# Designing a minibinder for a Nif11 domain-containing protein

Oily side chains gain by being buried, while charged ones pay for leaving water unless they find a partner. The largely helical site on this Nif11 domain-containing protein from Planktothricoides presents both kinds, so a binder must accommodate them side by side. All structures and outcomes here come from computation, not experiment.

The target, possibly one domain of the protein: MVSTNNWGITNETKEMFKHRVNPIVEHFLSTDTLFENLNRDEMIEVMVDAFSKNFSAEQLENMSDETLTAKIRSVLGLEALSHLFDDWTPEQIAEYEAAVKDVRRTW

The starting 64-residue minibinder: LKKFRRIYRKLKRIFGPRYDVEAFIEDREDENGKFYVIYFILTPKKTGKPRIVLRFEVPYGVLD

Each round alters the reference, the best design so far. Replacements are always in the binder, and the partners they touch belong to the target.

## Round 1

Problem: Loop residue Asn32 touches target Met63 and hydrogen-bonds through its backbone to Gln59; Arg51 has no steady partner. What does N32D/R51P do?

Solution: The modelled interaction gets weaker, so the reference stays. Asp32 only grazes the target, Pro51 makes no lasting contact, and binder Asp30 loses its salt bridge to Lys71. The added charge may unsettle this loop.

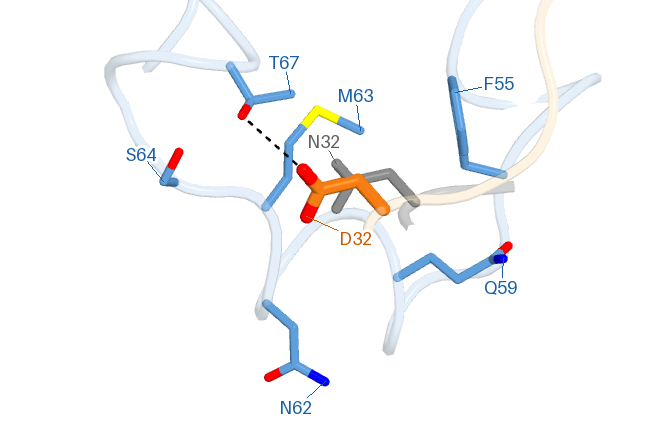
N32D near target Gln59 and Met63, with the old side chain gray, the new one orange and target residues blue. Only one of the repeated predictions is pictured each time, with dashes for its possible hydrogen bonds; the description keeps to bonds found in a majority of the models.

## Round 2

Problem: Ile14, in the binder's helix, rests against target Phe85 and Ile93. How does I14L/N32D fare?

Solution: Again the modelled interaction weakens. Leu14 keeps Phe85 but loses Ile93, Asp32 sits loosely, and the bridge to Lys71 breaks. Either replacement could be responsible.

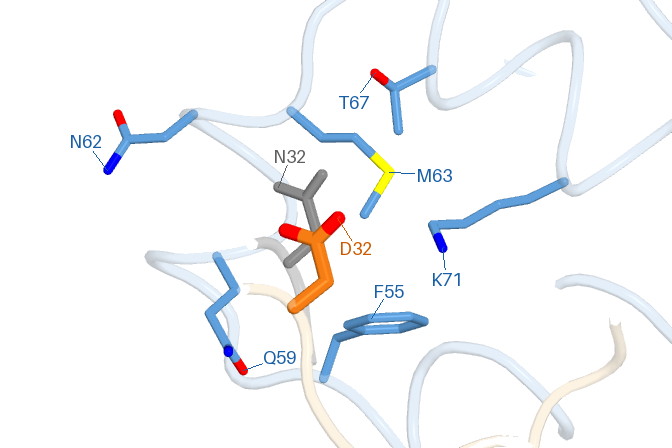
N32D beside target Gln59, Met63 and Lys71.

## Round 3

Problem: Helix residue Phe15 touches target Phe85 and Glu97, while strand residue Phe56 covers Gly77, Leu78, Leu81 and Trp107. What follows from F15L/F56N?

Solution: The modelled interaction becomes much weaker, with no reliable placement of the binder. Putting a small polar amide against oily leucines is a plausible cause.

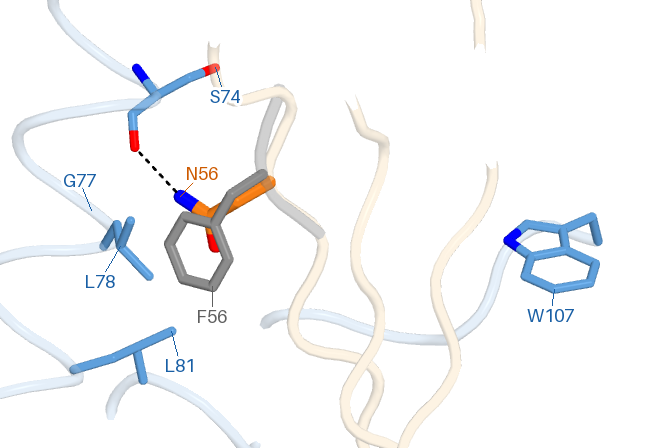
F56N with target Gly77, Leu78, Leu81 and Trp107.

## Round 4

Problem: Helix residue Leu11 and strand residue Phe40 both meet target Leu81, and Leu11 also reaches Phe85. What about L11A/F40W?

Solution: A far weaker modelled interaction results, and the binder's position is uncertain. Alanine may leave a gap that the bulkier tryptophan cannot fill.

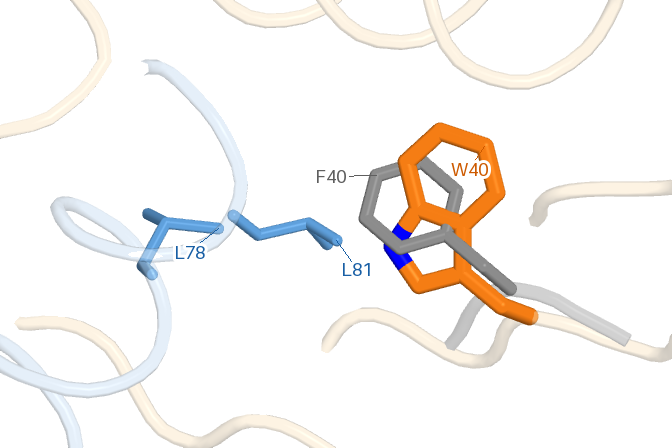
F40W overlaid on the reference pose, near target Leu78 and Leu81.

## Round 5

Problem: Helix residue Ile7 contacts target Leu78, Leu81 and Ser82. Gly33 skims Phe55 and Gln59, and strand residue Ile38 meets Leu78. What does I7V/G33P/I38L bring?

Solution: The modelled interaction weakens sharply, leaving no dependable arrangement. Valine shortens a packing side chain and proline restricts the loop; either might matter.

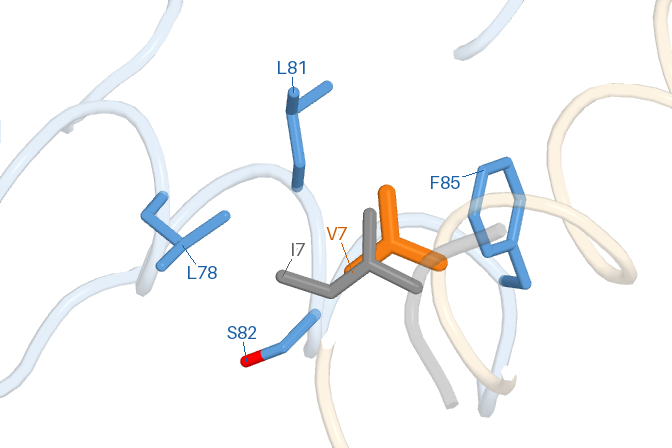
I7V facing target Leu78, Leu81 and Ser82.

## Round 6

Problem: The backbone of Lys34 bonds to target Asn54, strand residue Ile52 lies against Val100 and Lys101, and Leu63 brushes Leu78. How does K34D/I52K/L63D compare?

Solution: It gives a much weaker modelled interaction and no trustworthy pose. Charges replacing oily side chains may be costly to bury.

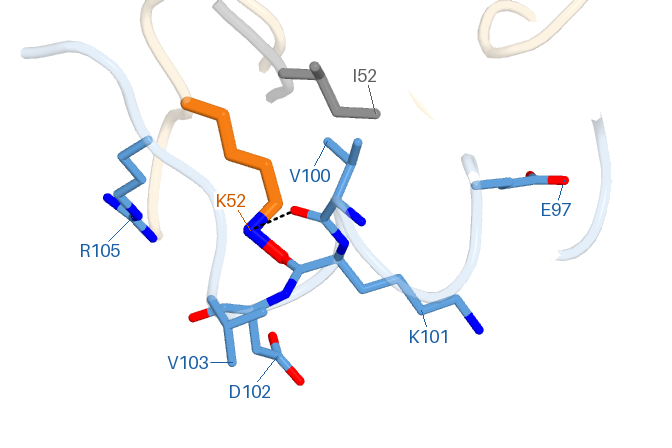
I52K near target Val100 and Lys101.

## Round 7

Problem: Strand residue Glu57 makes a backbone hydrogen bond to target Ser74. With Phe15 against Phe85 and Asn32 against Met63, what does F15A/N32D/E57D do?

Solution: The modelled interaction gets far weaker, and docking is uncertain. Removing the ring at 15 could contribute, though its effect is not isolated.

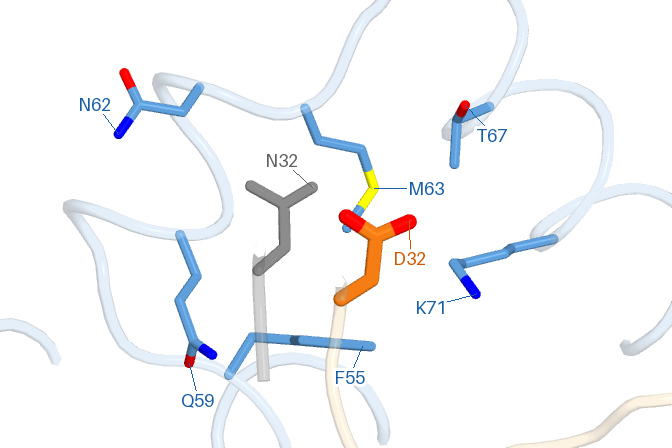
N32D among target Phe55, Gln59 and Met63.

## Round 8

Problem: F15Y/K34P adds a hydroxyl to the ring beside target Phe85 and puts proline where the binder's backbone bonds to Asn54. What happens?

Solution: With no convincing pose, the modelled interaction is much weaker. Proline lacks a backbone NH and may distort the strand, while the hydroxyl may lack a partner.

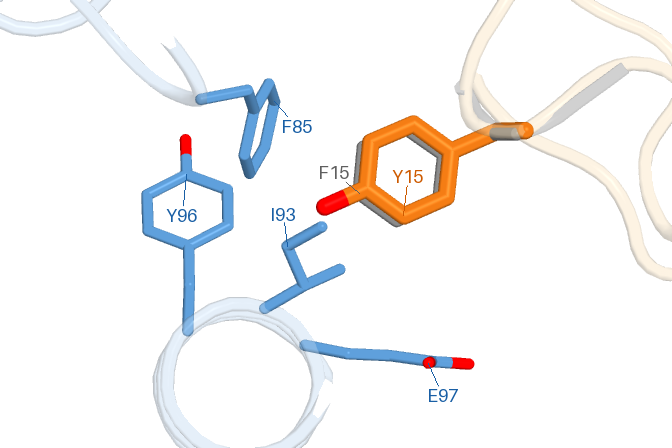
F15Y overlaid on the reference pose, near target Phe85 and Glu97.

## Round 9

Problem: Binder Ile7 and Leu11 share target Leu81 as a partner. What is the effect of I7A/L11M?

Solution: The modelled interaction weakens greatly, and the binder has no settled position. Flexible methionine probably cannot make up for the surface lost with alanine.

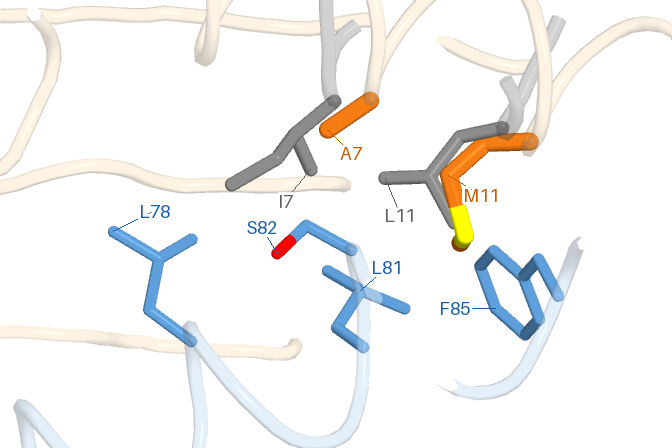
I7A/L11M opposite target Leu78, Leu81 and Phe85.

## Round 10

Problem: Helix residue Lys10 pairs with target Asp86, bonds to the Ser82 backbone and touches Phe85. Asn32 meets Gln59 and Met63. How does K10L/N32L fare?

Solution: The modelled interaction is far weaker. Leu32 preserves the contacts at its position, but Leu10 merely brushes Leu81 and Ser82. Losing lysine's polar links, along with binder Asp30's bridge to Lys71, is the likely cost.

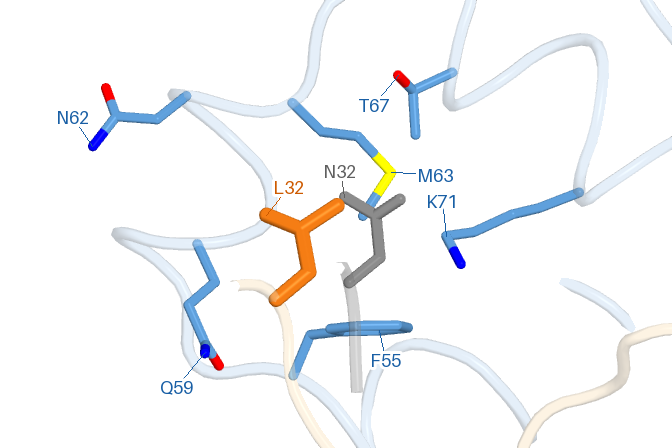
N32L beside target Gln59 and Met63.

## Round 11

Problem: Binder Lys34 and Tyr60 both bond to target Asn54 through their backbones, and Phe15 meets Phe85. What does F15L/K34D/Y60K yield?

Solution: It yields a much weaker modelled interaction. Without a reliable pose, there are no contacts to show which replacement is responsible.

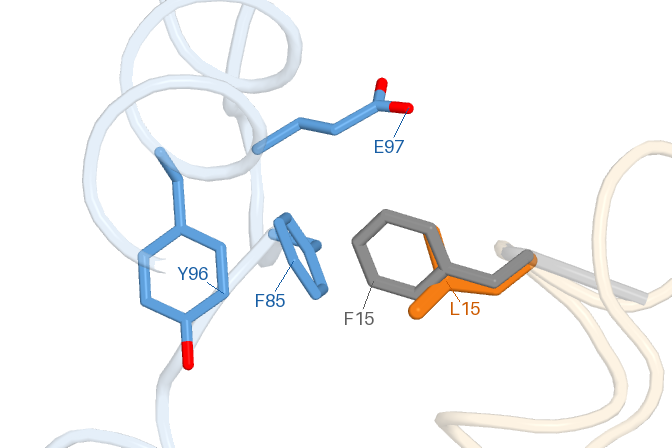
F15L overlaid on the reference pose, near target Phe85, Tyr96 and Glu97.

## Round 12

Problem: Loop residue Arg18 forms a salt bridge with target Glu97, which Tyr19 also hydrogen-bonds to. Arg5 has no steady partner. What does R5Y/R18L/Y19F do?

Solution: The modelled interaction gets stronger, and all three replacements enter the reference. Leu18 nestles against Val100, Val103, Arg104 and Trp107, while Tyr5 and Phe19 make no lasting contact. Binder Pro17 now meets Val100, and backbone bonds form from Pro17 to Arg104 and from Ile14 to Tyr96. Burying this largely oily patch plausibly outweighs the lost Glu97 links, though no replacement is tested alone.

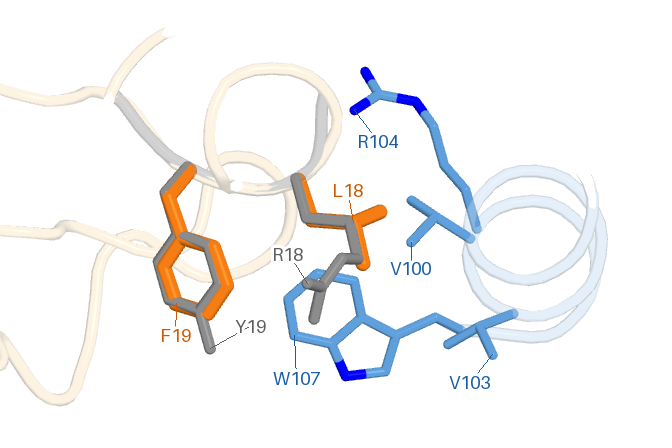
R18L/Y19F with target Val100, Val103, Arg104 and Trp107, the old binder overlaid on the new pose.

## Round 13

Problem: Leu11 now only grazes target Leu84, while Pro17 engages Val100 and Arg104. What follows from L11A/P17N?

Solution: The modelled interaction gets much weaker, with placement in doubt. Proline's rigidity may shape the loop, and Leu11 may support the binder's own fold.

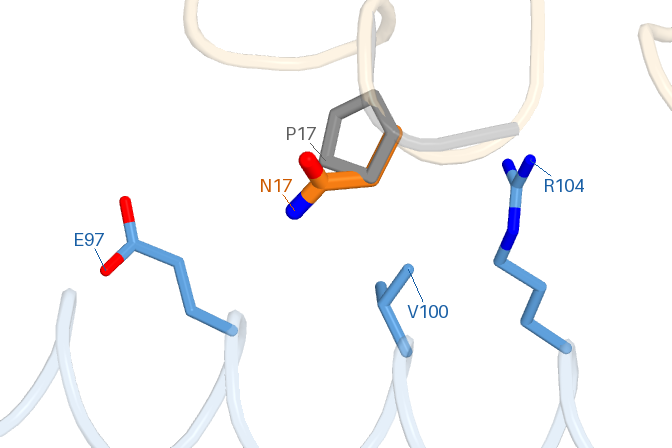
P17N overlaid on the reference pose, near target Val100 and Arg104.

## Round 14

Problem: In the binder's loops, Asn32 contacts target Asn62 and Met63, Lys46 touches Trp107, and Pro59 sits against Ala50, Phe51, Asn54 and Phe55. What about N32Y/K46N/P59Y?

Solution: A far weaker modelled interaction emerges. Tyr32 adds Phe55 and Thr67, and Asn46 keeps Trp107. Tyr59 bonds to Lys71 but leaves Ala50 and Phe51, while binder Glu57 loses its salt bridge to Lys71. Compact proline probably fits this spot better.

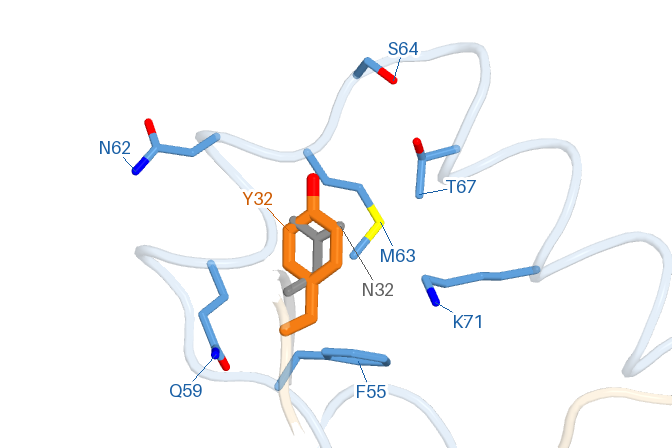
N32Y with target Phe55, Gln59, Met63 and Thr67.

## Round 15

Problem: Phe56 covers target Ser74, Gly77, Leu78 and Leu81; its strand neighbour Val58 meets Ser74, Val75 and Leu78. Leu11 skims Leu84. How does L11F/F56L/V58M compare?

Solution: The modelled interaction weakens steeply, and no pose is dependable. All three remain hydrophobic, suggesting that shape matters too.

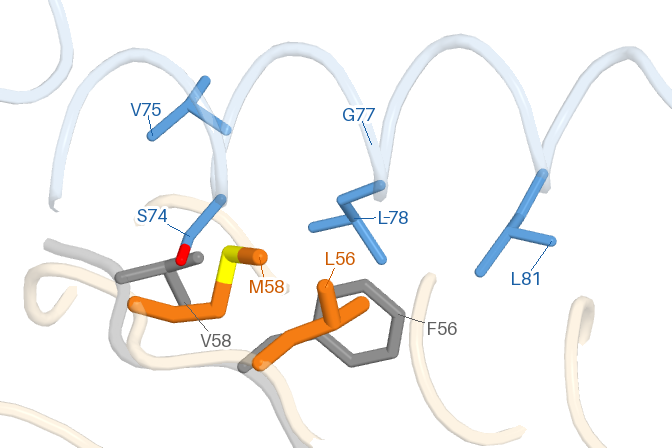
F56L/V58M against target Ser74, Val75, Leu78 and Leu81.

## Round 16

Problem: In the binder's last loop, Gly61 has no steady partner and Val62 touches target Val75. What does G61S/V62I do?

Solution: A stronger modelled interaction results, and both replacements join the reference. Ile62 keeps Val75 and reaches Ala50, whereas Ser61 only brushes Ala50 and Lys53. The extra carbon may fill a small oily gap, although serine could also help by restraining the loop.

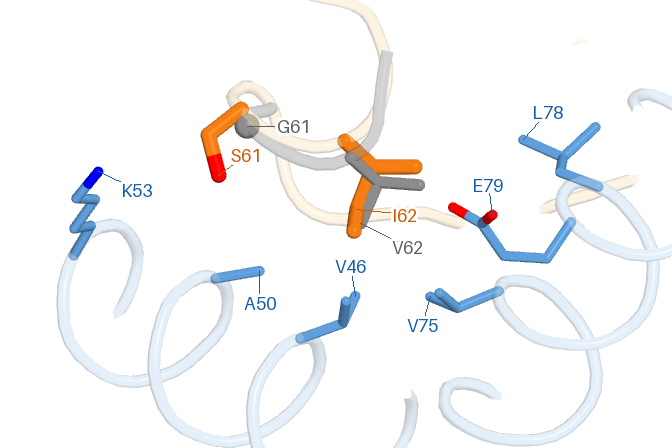
G61S/V62I near target Ala50, Lys53 and Val75.

## Round 17

Problem: Ile7 meets target Leu78, Leu81 and Ser82, and Lys45 grazes Trp107. Glu57 pairs with Lys71 and bonds through its backbone to Ser74. What comes of I7L/K45L/E57P?

Solution: The modelled interaction becomes far weaker. Leu45 settles against Trp107, but Leu7 loses Leu78, and Pro57 makes neither polar link. Those losses probably dominate.

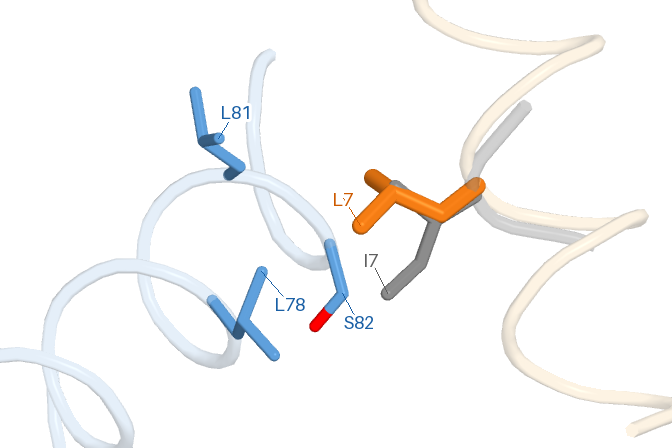
I7L facing target Leu78, Leu81 and Ser82.

## Round 18

Problem: Ile14 lies against target Leu84, Phe85 and Tyr96, and Tyr60's backbone bonds to Asn54. How does I14V/Y60L fare?

Solution: The modelled interaction gets weaker. Leu60 retains its bond, but Val14 keeps only the backbone link to Tyr96 alongside Leu84 and Phe85, and binder Leu18 loses Val100. Valine may be too short here.

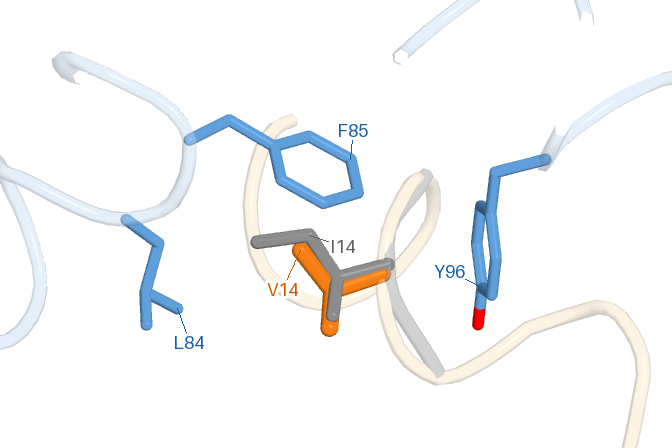
I14V with target Leu84, Phe85 and Tyr96, the old binder overlaid on the new pose.

## Round 19

Problem: Asn32 touches target Met63, Phe56 spans Ser74 to Leu81, and Glu57 engages Lys71 and Ser74. What does N32D/F56M/E57Y produce?

Solution: It produces a much weaker modelled interaction. Asp32 keeps Met63, but Met56 loses Gly77, and Tyr57 retains the Ser74 bond without the salt bridge. The missing flat ring and negative charge may both count.

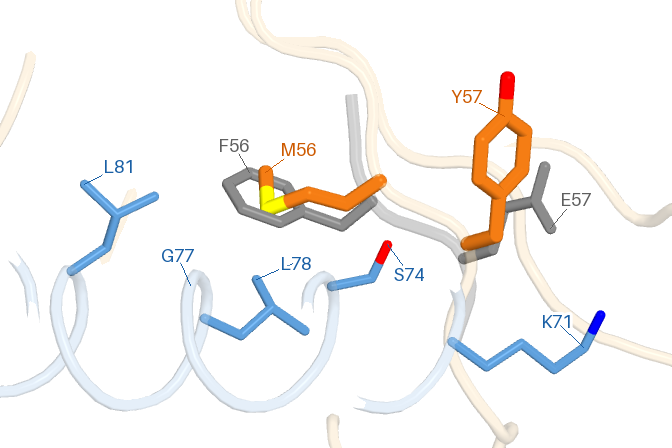
F56M/E57Y beside target Lys71, Ser74, Gly77 and Leu78.

## What this target wants

The best design, from round 16, carries R5Y/R18L/Y19F/G61S/V62I. Its interface is confidently predicted, and its modelled interaction is far stronger than the start's.

Its sequence: LKKFYRIYRKLKRIFGPLFDVEAFIEDREDENGKFYVIYFILTPKKTGKPRIVLRFEVPYSILD

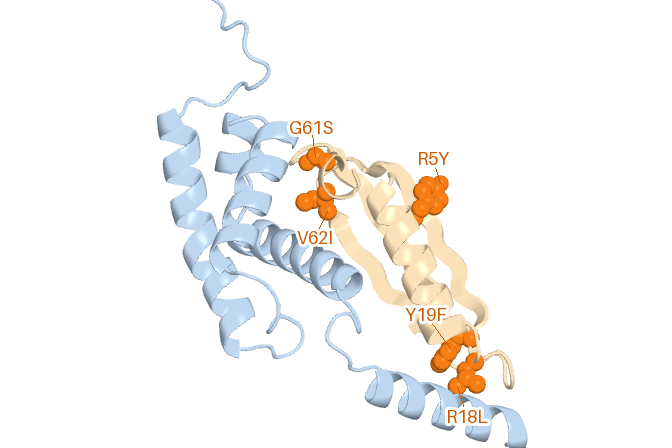
The final complex, with the target pale blue, the binder pale orange and the changed side chains as orange spheres.

The predictions favor closely fitted hydrophobic side chains. Binder Ile7, Phe40, Phe56 and Val58 cover the target helix bearing Val75, Leu78 and Leu81, and Ile14 meets Leu84, Phe85 and Tyr96. At one end, Pro17 and Leu18 occupy the patch around Val100; at the other, compact Pro59 and branched Ile62 sit by Ala50.

They also favor complementary charges: binder Lys3, Lys10 and Glu57 opposite target Glu79, Asp86 and Lys71. The backbones of binder residues 34, 57 and 60 should stay free to bond with Asn54 and Ser74.

The models argue against shrinking or reshaping the central oily side chains, removing the ring at 56, placing aspartate at 32, or putting proline in the bonding strands. Since every round combines replacements, these preferences for individual positions remain inferences.